The target was a YbaB/EbfC DNA-binding family protein from Propionibacteriales: MGLLDRLRGRGGGGPDPTIVLDLDARREQLQALEQSLDALARLMREREDLMVNPGWRAKITEYDLVAGEAMQLRRGTPTREAILDLAFEVRPAVKGEVPAGLEQVAAQQEDALAAANRLAELLPGERR

The starting design was an 86-residue minibinder: DFEEYKEKRIERMKFILKYINGEIRKLFEEALKLAKSPEEFQEVLIIFTEYLKSGEDEEEISAKKLKKLIKKLKRKNKKKSKKKKQ

Folding the sequences together gives this model.
């Protein structure tokens, strides 16, 4: 029974607890993540002075990609693994102290990170 | 509807494409015209993201992936258009 068996997802001999996703709740979370990432990417695109930076463009596109993947998962039957993979793809664009003029981006970034964190957590009805 | 979703996502990518130069921009534009579903659009966006994350330095690798995808999309679209509304 140890922690390592749960982390690896393999049991040598005994049955493991089952996790049944709350699909309605998960689809709502995926929609919220999609909306928050769309809003974040929009704010970043509005900073046309920063669009000359390849890193800025790359980050916007990463957010657009994750938002699209969230939509695909929401329309289907997401698995726990797919949800976790998606949540861990959401990374901050602005790190550390918030530069002047990026306060709106940083605030929306926090909303997106919170949505991803909620998606990464097990819901009460899903634990066994 | 589906076409409305595609139009929204294409506008976002096209805005970023303004900052991309060279033959690879034309390949991305062609792929965007050929994509007919959210799944196909996501395939284009994945290649675009990989290209941007490389610092826009791996043009030949990205172009090769795009040419393969474009060929695949053209084949799929050709089959669908023959079934169409006439």
């Amino acid at each position: 029974m140890g922690l390592l068996d749960r982390l690896r997802g393999r049991g040598g001999g005994g049955p493991d607890p089952t996790i049944v996703l709350d699909l309605d709740a998960r689809r709502e979370q995926l929609q919220a993540l999609e909306q928050s990432l769309d809003a974040l990417a929009r704010l970043m695109r509005e900073r046309e002075d920063l669009m000359v930076n390849p890193g800025w463009r790359a980050k916007i596109t990463e957010y657009d990609l994750v938002a699209g993947e969230a939509m695909q998962l929401r329309r289907g039957t997401p698995t726990r693994e797919a949800i976790l993979d998606l949540a861990f793809e959401v990374r901050p664009a602005v790190k550390g102290e918030v530069p002047a003029g990026l306060e709106q981006v940083a605030a929306q970034q926090e909303d997106a990170l919170a949505a991803a964190n909620r998606l990464a957590e097990l819901l009460p009805g899903e634990r066994r | 509807d589906f076409e409305e979703y595609k139009e929204k996502r294409i506008e976002r990518m096209k805005f970023i494409l303004k900052y991309i130069n060279g033959e690879i921009r034309k390949l991305f534009e062609e792929a965007l015209k050929l994509a007919k579903s959210p799944e196909e659009f996501q395939e284009v966006l994945i290649i675009f993201t990989e290209y941007l994350k490389s610092g826009e330095d791996e043009e030949e690798i990205s172009a090769k992936k795009l040419k393969k995808l474009i060929k695949k999309l053209k084949r799929k679209n050709k089959k669908k258009s023959k079934k169409k509304k006439q």

The site lay on a helical surface of the target. It combined acidic residues (E34, D38, E62, D64), basic ones (R45, R57, R75) and a mostly nonpolar stretch around L65, G68 and M71. From the binder's first helix, R9 and R12 reached the acids, while Y5, F15, I16 and Y19 packed on either side. The binder's third helix ran along the target from G68 to R57.

All structures and outcomes here were computed, and none was measured by experiment. Each mutant was made from the best design so far, called the reference, and compared with it. Substitutions always refer to the binder.

## Mutant 1: I16P, I20V, E56R

Put simply, I16P, I20V and E56R were predicted to make the binder stick far less tightly. The mutant could not be placed reliably on the target. Binder I16 had rested against target R57 and I60, I20 had grazed R57, and E56 had formed a salt bridge with it. Proline lacks a backbone amide hydrogen and may have distorted the first helix, while the new arginine may have repelled R57.

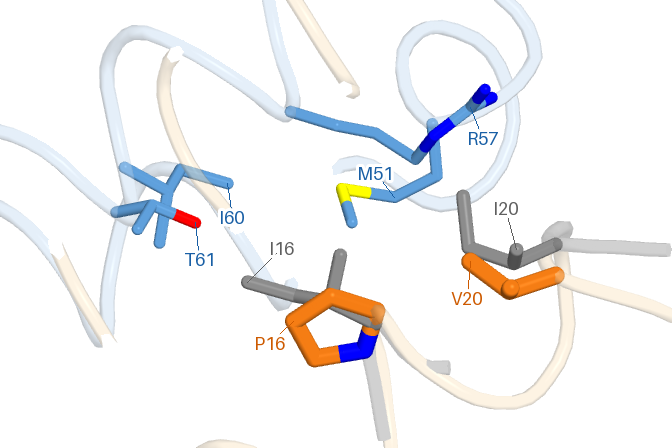
I16P and I20V near target R57 and I60, with old side chains in gray, new ones in orange and target residues in blue. In every panel, a dashed line is a polar contact in that particular model; the text counts only contacts that most of the models share.

## Mutant 2: Y19W, P38S, E56L

All told, the mutant with Y19W, P38S and E56L was predicted to bind much more weakly. No dependable binding arrangement emerged. Binder Y19 had lain against target M51 and R57, whereas P38 had only brushed target Q72. Tryptophan may have been too bulky, and leucine could not replace the salt bridge to R57, but these effects were not separated.

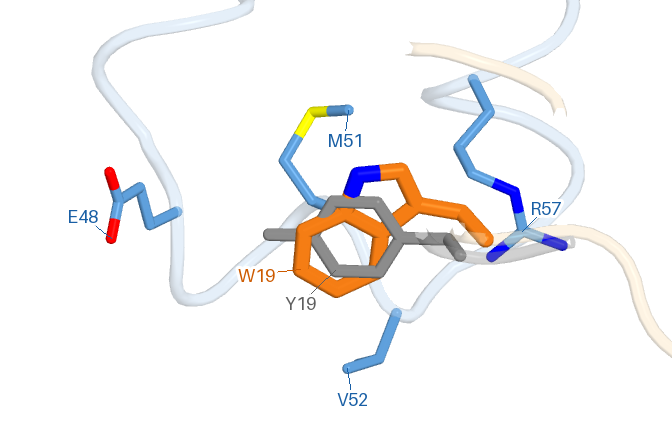
Y19W beside target M51, V52 and R57.

## Mutant 3: R12K, F15D, E56A

With R12K, F15D and E56A, predicted affinity was lower than the reference's. Binder K12 kept the salt bridge to target D38 but not to D64. D15 hardly reached target R45 and M51, which the phenylalanine ring had covered, and A56 gave up the pairing with target R57. Lost packing and lost charge pairing could both have contributed.

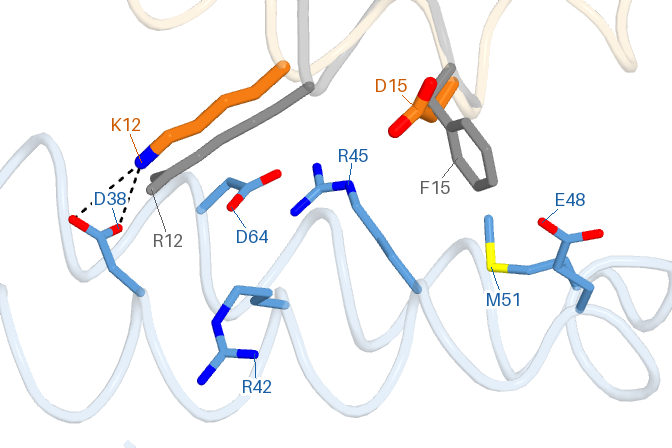
R12K and F15D with target D38, R45, M51 and D64.

## Mutant 4: L66V

Scoring L66V suggested better binding, and this mutant became the reference. The position lay in the binder's fourth helix, where neither leucine nor valine made lasting contact with the target. Elsewhere, binder R12 lost its salt bridge to target D64. The contacts did not explain the gain.

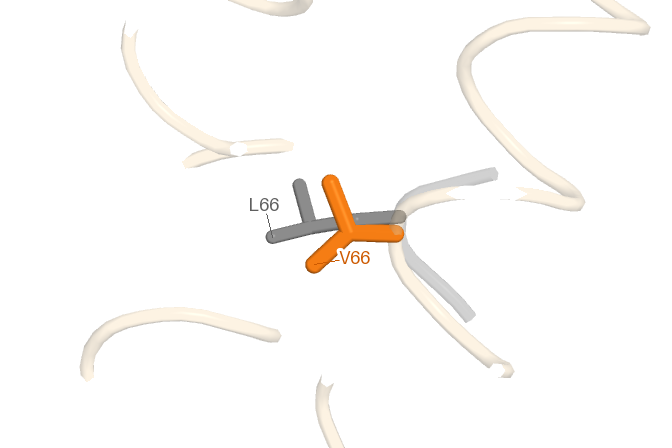
L66V, with no target residue close enough to be drawn.

## Mutant 5: Q42F

Binding after Q42F was reduced, according to the prediction. In the third helix, binder Q42 had hydrogen-bonded to the backbone of target L65 and touched G68. Phenylalanine lay against both, and binder Y5 also gained contact with G68. The ring could not supply the hydrogen bond, however, and the added packing apparently did not compensate in this setting.

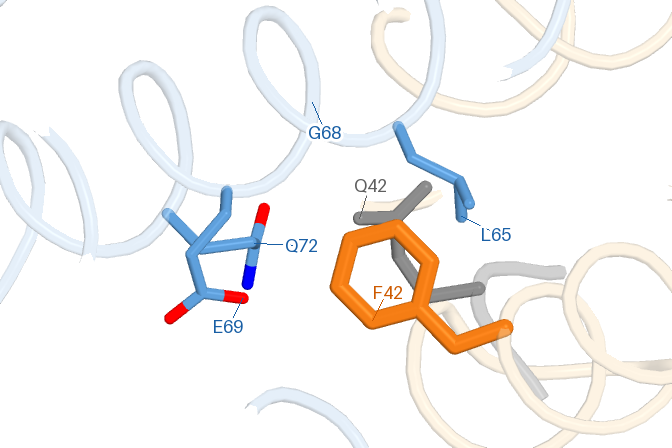
Q42F facing target L65, G68, E69 and Q72.

## Mutant 6: Q42F, T49I, I61E

For the mutant with Q42F, T49I and I61E, the computed strength of binding grew, and all three entered the reference. Binder F42 now spread across target L65, G68, E69 and Q72. I49 kept threonine's contacts with target E62 and L65 and added T61, while E61, in the binder's fourth helix, stayed off the interface. Binder Y5 gained a hydrogen bond to the backbone of target G68, and R9 a salt bridge to target D64.

Since Q42F alone had done worse, T49I, I61E or both made the difference. Plausibly, the more hydrophobic isoleucine seated the third helix in a way that suited the ring.

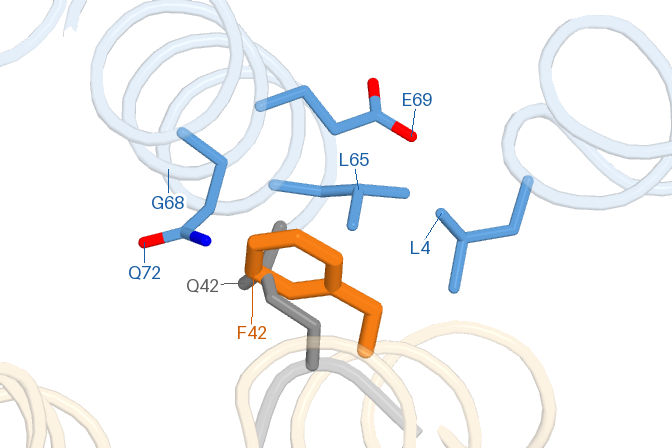
Q42F alongside target L65, G68, E69 and Q72.

## Mutant 7: F2Y, Y5F, K53S

In short, F2Y, Y5F and K53S were expected to leave the binder sticking about as before, so the reference stayed. Position 2 lost only a glancing contact with target R75. Without the hydroxyl, binder F5 gave up its hydrogen bond but packed against target G68, M71 and Q72. S53 lost the salt bridge to target E62. Either those polar contacts mattered little or new packing offset their loss.

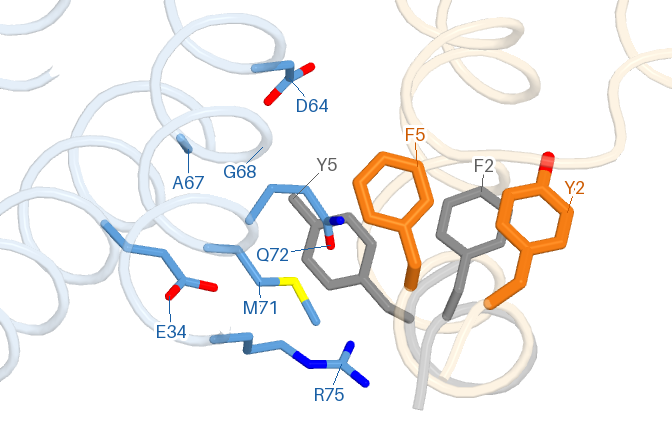
Y5F and F2Y near target G68, M71, Q72 and R75.

## Mutant 8: Y5F, F42M, K53A

Overall, the mutant with Y5F, F42M and K53A was modelled as binding far more weakly. Binder F5 still met target G68 and M71, A53 lost target E62, and M42 retained target L65, G68 and E69 but not Q72. Similar changes at positions 5 and 53 had just been tolerated, so suspicion fell on exchanging a flat ring for flexible methionine, although K53A was not ruled out.

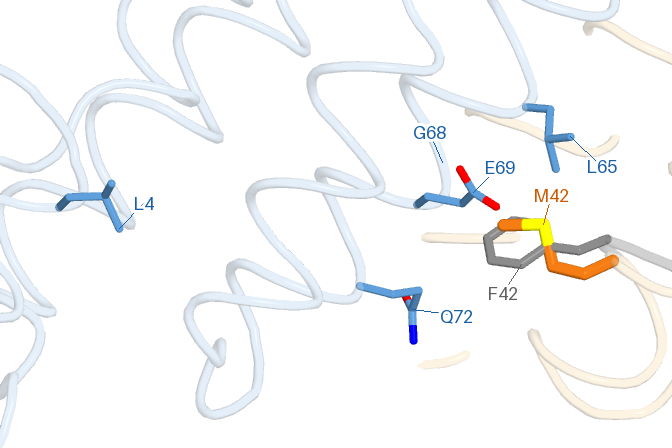
F42M with target L65, G68, E69 and Q72.

## Mutant 9: Y5S, E43I, L45Y

Y5S, E43I and L45Y together gave a predicted affinity far below the reference's. The mutant's position on the target was uncertain. Serine removed the ring that had covered target G68 and M71, and tyrosine may have crowded the space where binder L45 had met target T61 and L65. Binder E43 had made no regular contact, so it seemed a less likely cause.

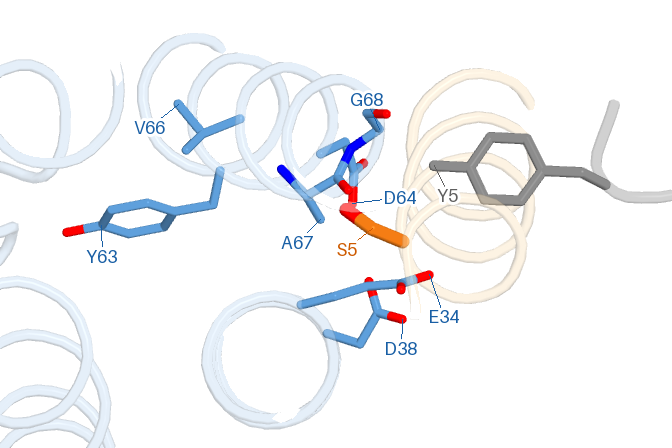
Y5S laid onto the reference's pose, near target D64, A67 and G68.

## Mutant 10: R9S, F15T, K53A

Scoring R9S, F15T and K53A pointed to much poorer binding. Binder R9 had formed salt bridges with target E34, D38 and D64, all of which short, neutral serine lost. T15 hydrogen-bonded to target R45 but left M51, and A53 no longer engaged the target. The binder shifted, pairing its K8 with target E34 and its E4 with target R75. Losing R9 was a plausible main cause, though it was not tested alone.

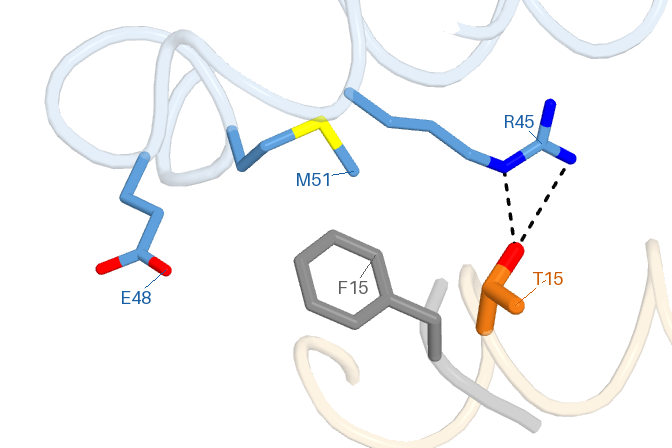
F15T beside target R45, E48 and M51.

## Mutant 11: Y5W, F42Y, K53L

After Y5W, F42Y and K53L, predicted binding was sharply reduced. Binder W5 hydrogen-bonded to target E34 instead of G68, while Y42 bonded to target Q72 and the backbone of G68 and E69. L53 traded its salt bridge for contact with target A58. Meanwhile, binder positions 42 and 49 both lost target L65. New hydrogen bonds must repay the cost of shedding water, and these may not have made up for the lost nonpolar contact.

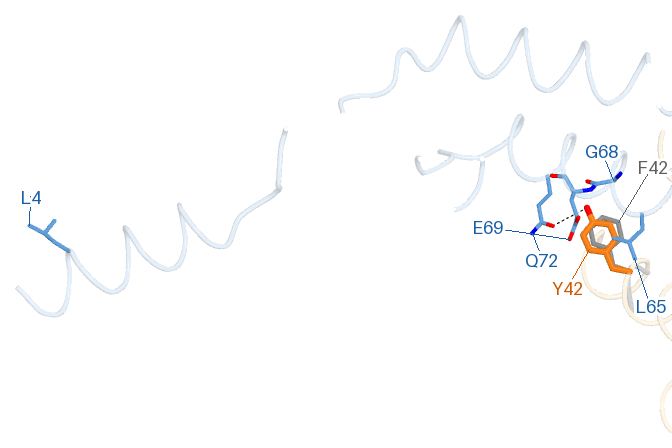
F42Y near target L65, G68, E69 and Q72.

## Mutant 12: R12W

Put simply, R12W was predicted to loosen the binder's hold greatly. Arginine had paired with target D38, despite lying near the positive target R45. Tryptophan instead met target T61 and D64, hydrogen-bonding to the latter. The binder moved, separating its Y5 from target M71 and breaking the salt bridge from R9 to target E34. A slender, positive side chain at position 12 probably helped keep the first helix aligned.

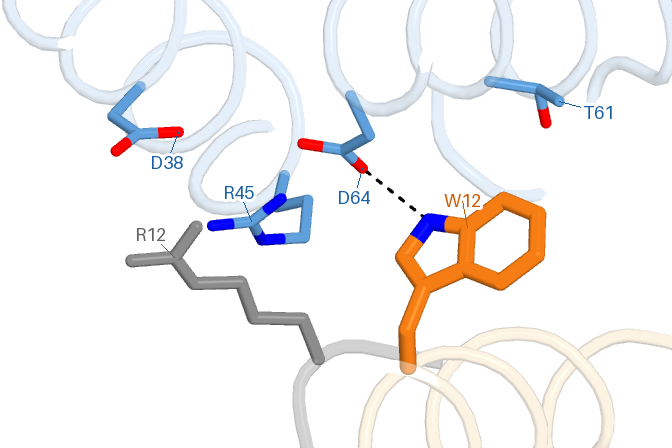
R12W among target D38, R45, T61 and D64.

## Mutant 13: Y5F, I20E, L45Q

With Y5F, I20E and L45Q, the modelled strength of binding grew, and this mutant became the reference. In the loop after the binder's first helix, E20 formed a salt bridge with target R57, which isoleucine had only grazed. F5 left target G68 and lay against M71 and Q72, while Q45 kept leucine's contacts with target T61 and L65. Binder K8 also paired with target E34, although R9 lost target D64. The new charge pair at position 20 was an appealing explanation, but the gain belonged to the combination.

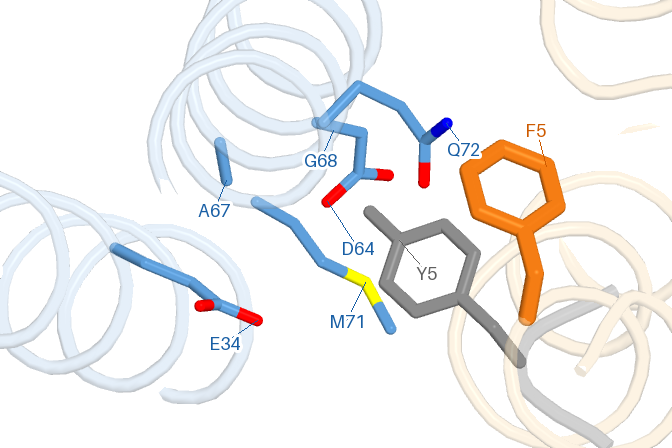
Y5F with target G68, M71 and Q72.

## Mutant 14: E20R

All told, the E20R mutant was predicted to bind far more weakly. No trustworthy complex was obtained. The substitution removed the acid paired with target R57 and put a positive charge in its place. Earlier designs had docked with neutral isoleucine here, which suggested that repulsion or bulk added to the cost of the lost salt bridge.

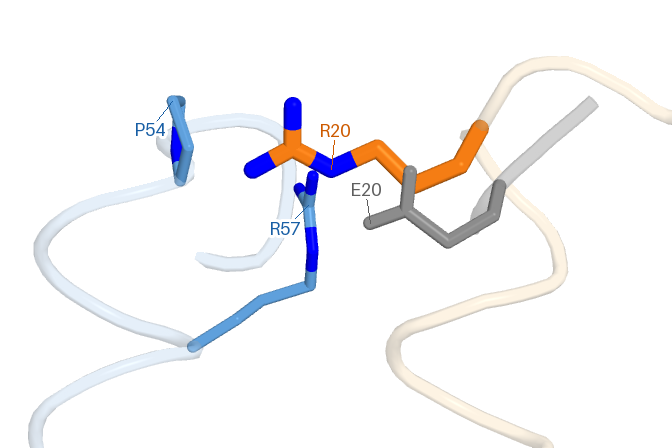
E20R laid onto the reference's pose, beside target P54 and R57.

## Mutant 15: K53S

For K53S, predicted affinity was similar to that of the reference, which was retained. Serine gave up the salt bridge to target E62 and only skimmed target A58. That bridge therefore seemed dispensable, perhaps because water satisfied the two charges nearly as well as they satisfied each other.

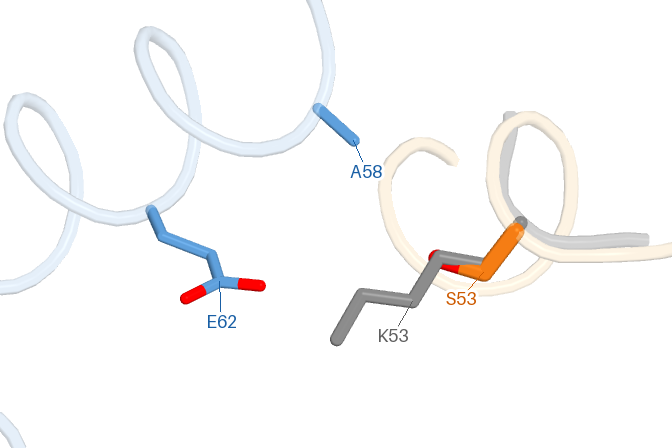
K53S opposite target A58 and E62.

## Mutant 16: D1A, E43F, L52P

Scoring D1A, E43F and L52P suggested poorer binding. Binder A1 replaced a salt bridge to target R75 with a backbone hydrogen bond, and F43 remained off the interface. L52 had nestled against target P54, R57 and A58, but proline kept only P54, and neighbouring binder K53 lost its salt bridge. Proline may have both reduced packing and disturbed the third helix.

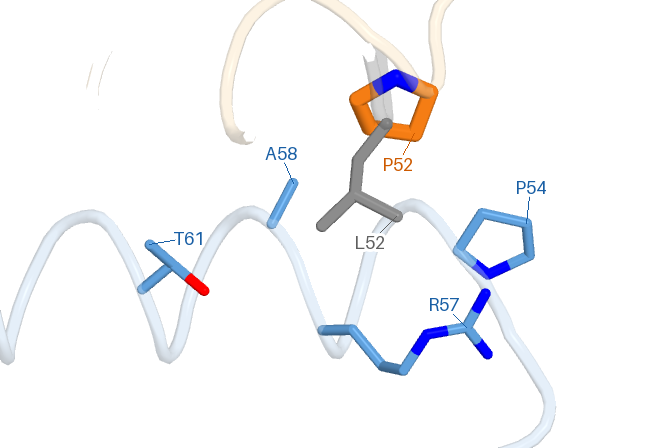
L52P near target P54, R57, A58 and T61.

## Mutant 17: D1S, K53S, E56A

Binding after D1S, K53S and E56A was computed to be roughly unchanged, and the reference stood. The salt bridges to target R75 from position 1 and to target E62 from position 53 disappeared, though S1 made a backbone hydrogen bond to R75 and binder K8 paired with target D38. Binder E56 had already lost its regular contacts. These positions appeared tolerant, which strengthened the case against L52P in the previous mutant.

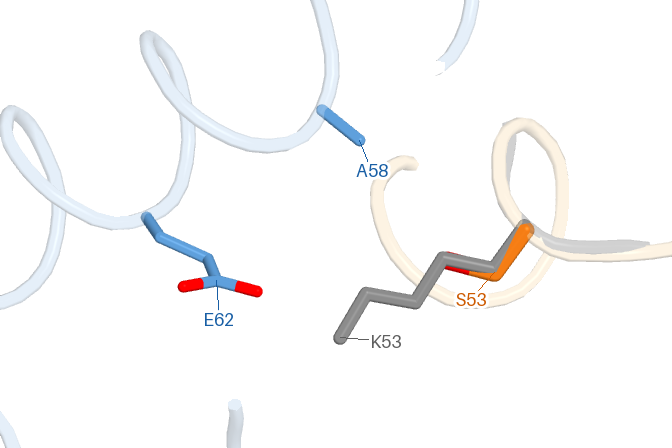
K53S with target A58 and E62.

## Mutant 18: R12K, I47V, E56A

With R12K, I47V and E56A, the predicted strength of binding persisted at about the same level, and none was carried forward. Binder K12 preserved the salt bridge to target D38, stayed near target R45 and touched D64. Positions 47 and 56 had no stable contact before or after. Because R12K and E56A were tolerated here, F15D became the likelier culprit in mutant 3, with the caveat that E56 had still been paired with target R57 in the starting design.

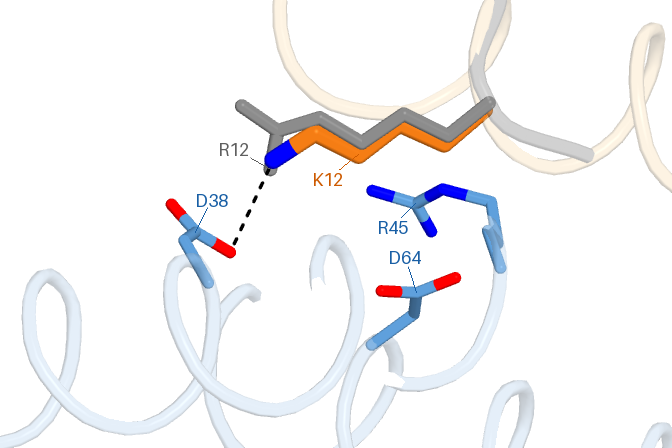
R12K beside target D38, R45 and D64.

## The resulting design

The best design overall was mutant 13: DFEEFKEKRIERMKFILKYENGEIRKLFEEALKLAKSPEEFFEVQIIFIEYLKSGEDEEEESAKKVKKLIKKLKRKNKKKSKKKKQ

It carried Y5F, I20E, Q42F, L45Q, T49I, I61E and L66V. Its predicted binding was far better than the starting design's, and its interface was modelled with confidence.

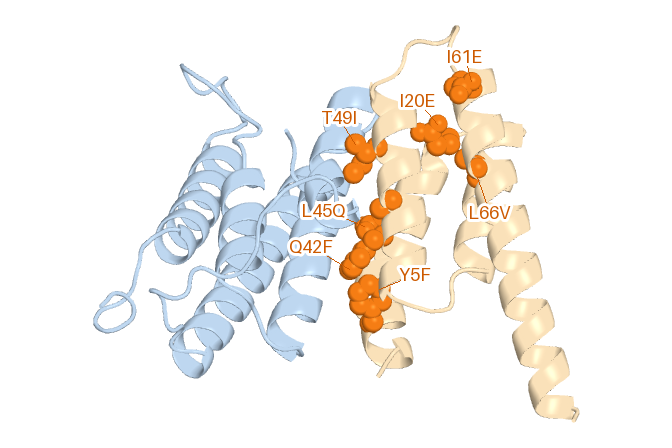
The whole final complex, with the target in pale blue, the binder in pale orange and side chains that differ from the start as orange spheres.

## What the target wanted

Along the binder's first helix, the predictions favored positive side chains facing target E34 and D38, namely K8, R9 and either arginine or lysine at 12. They favored hydrophobic packing on both sides, with phenylalanine or tyrosine at 5 against target M71, and F15, I16 and Y19 against target R45, M51, R57 and I60. In the following loop, glutamate at 20 complemented target R57.

Along the third helix, they favored phenylalanine at 42 over target L65 and G68, but only in company with T49I and I61E. Leucine or glutamine at 45, together with F48, I49 and L52, covered the target from L65 to P54. Binder positions 1, 53 and 56 accepted small neutral residues in the final setting.

The predictions argued most directly against tryptophan at 12 and arginine at 20. On the weaker evidence of combined substitutions, they also disfavored proline in the contacting helices, removal of the charge at 9, small polar residues at 5 or 15, and methionine or tyrosine at 42.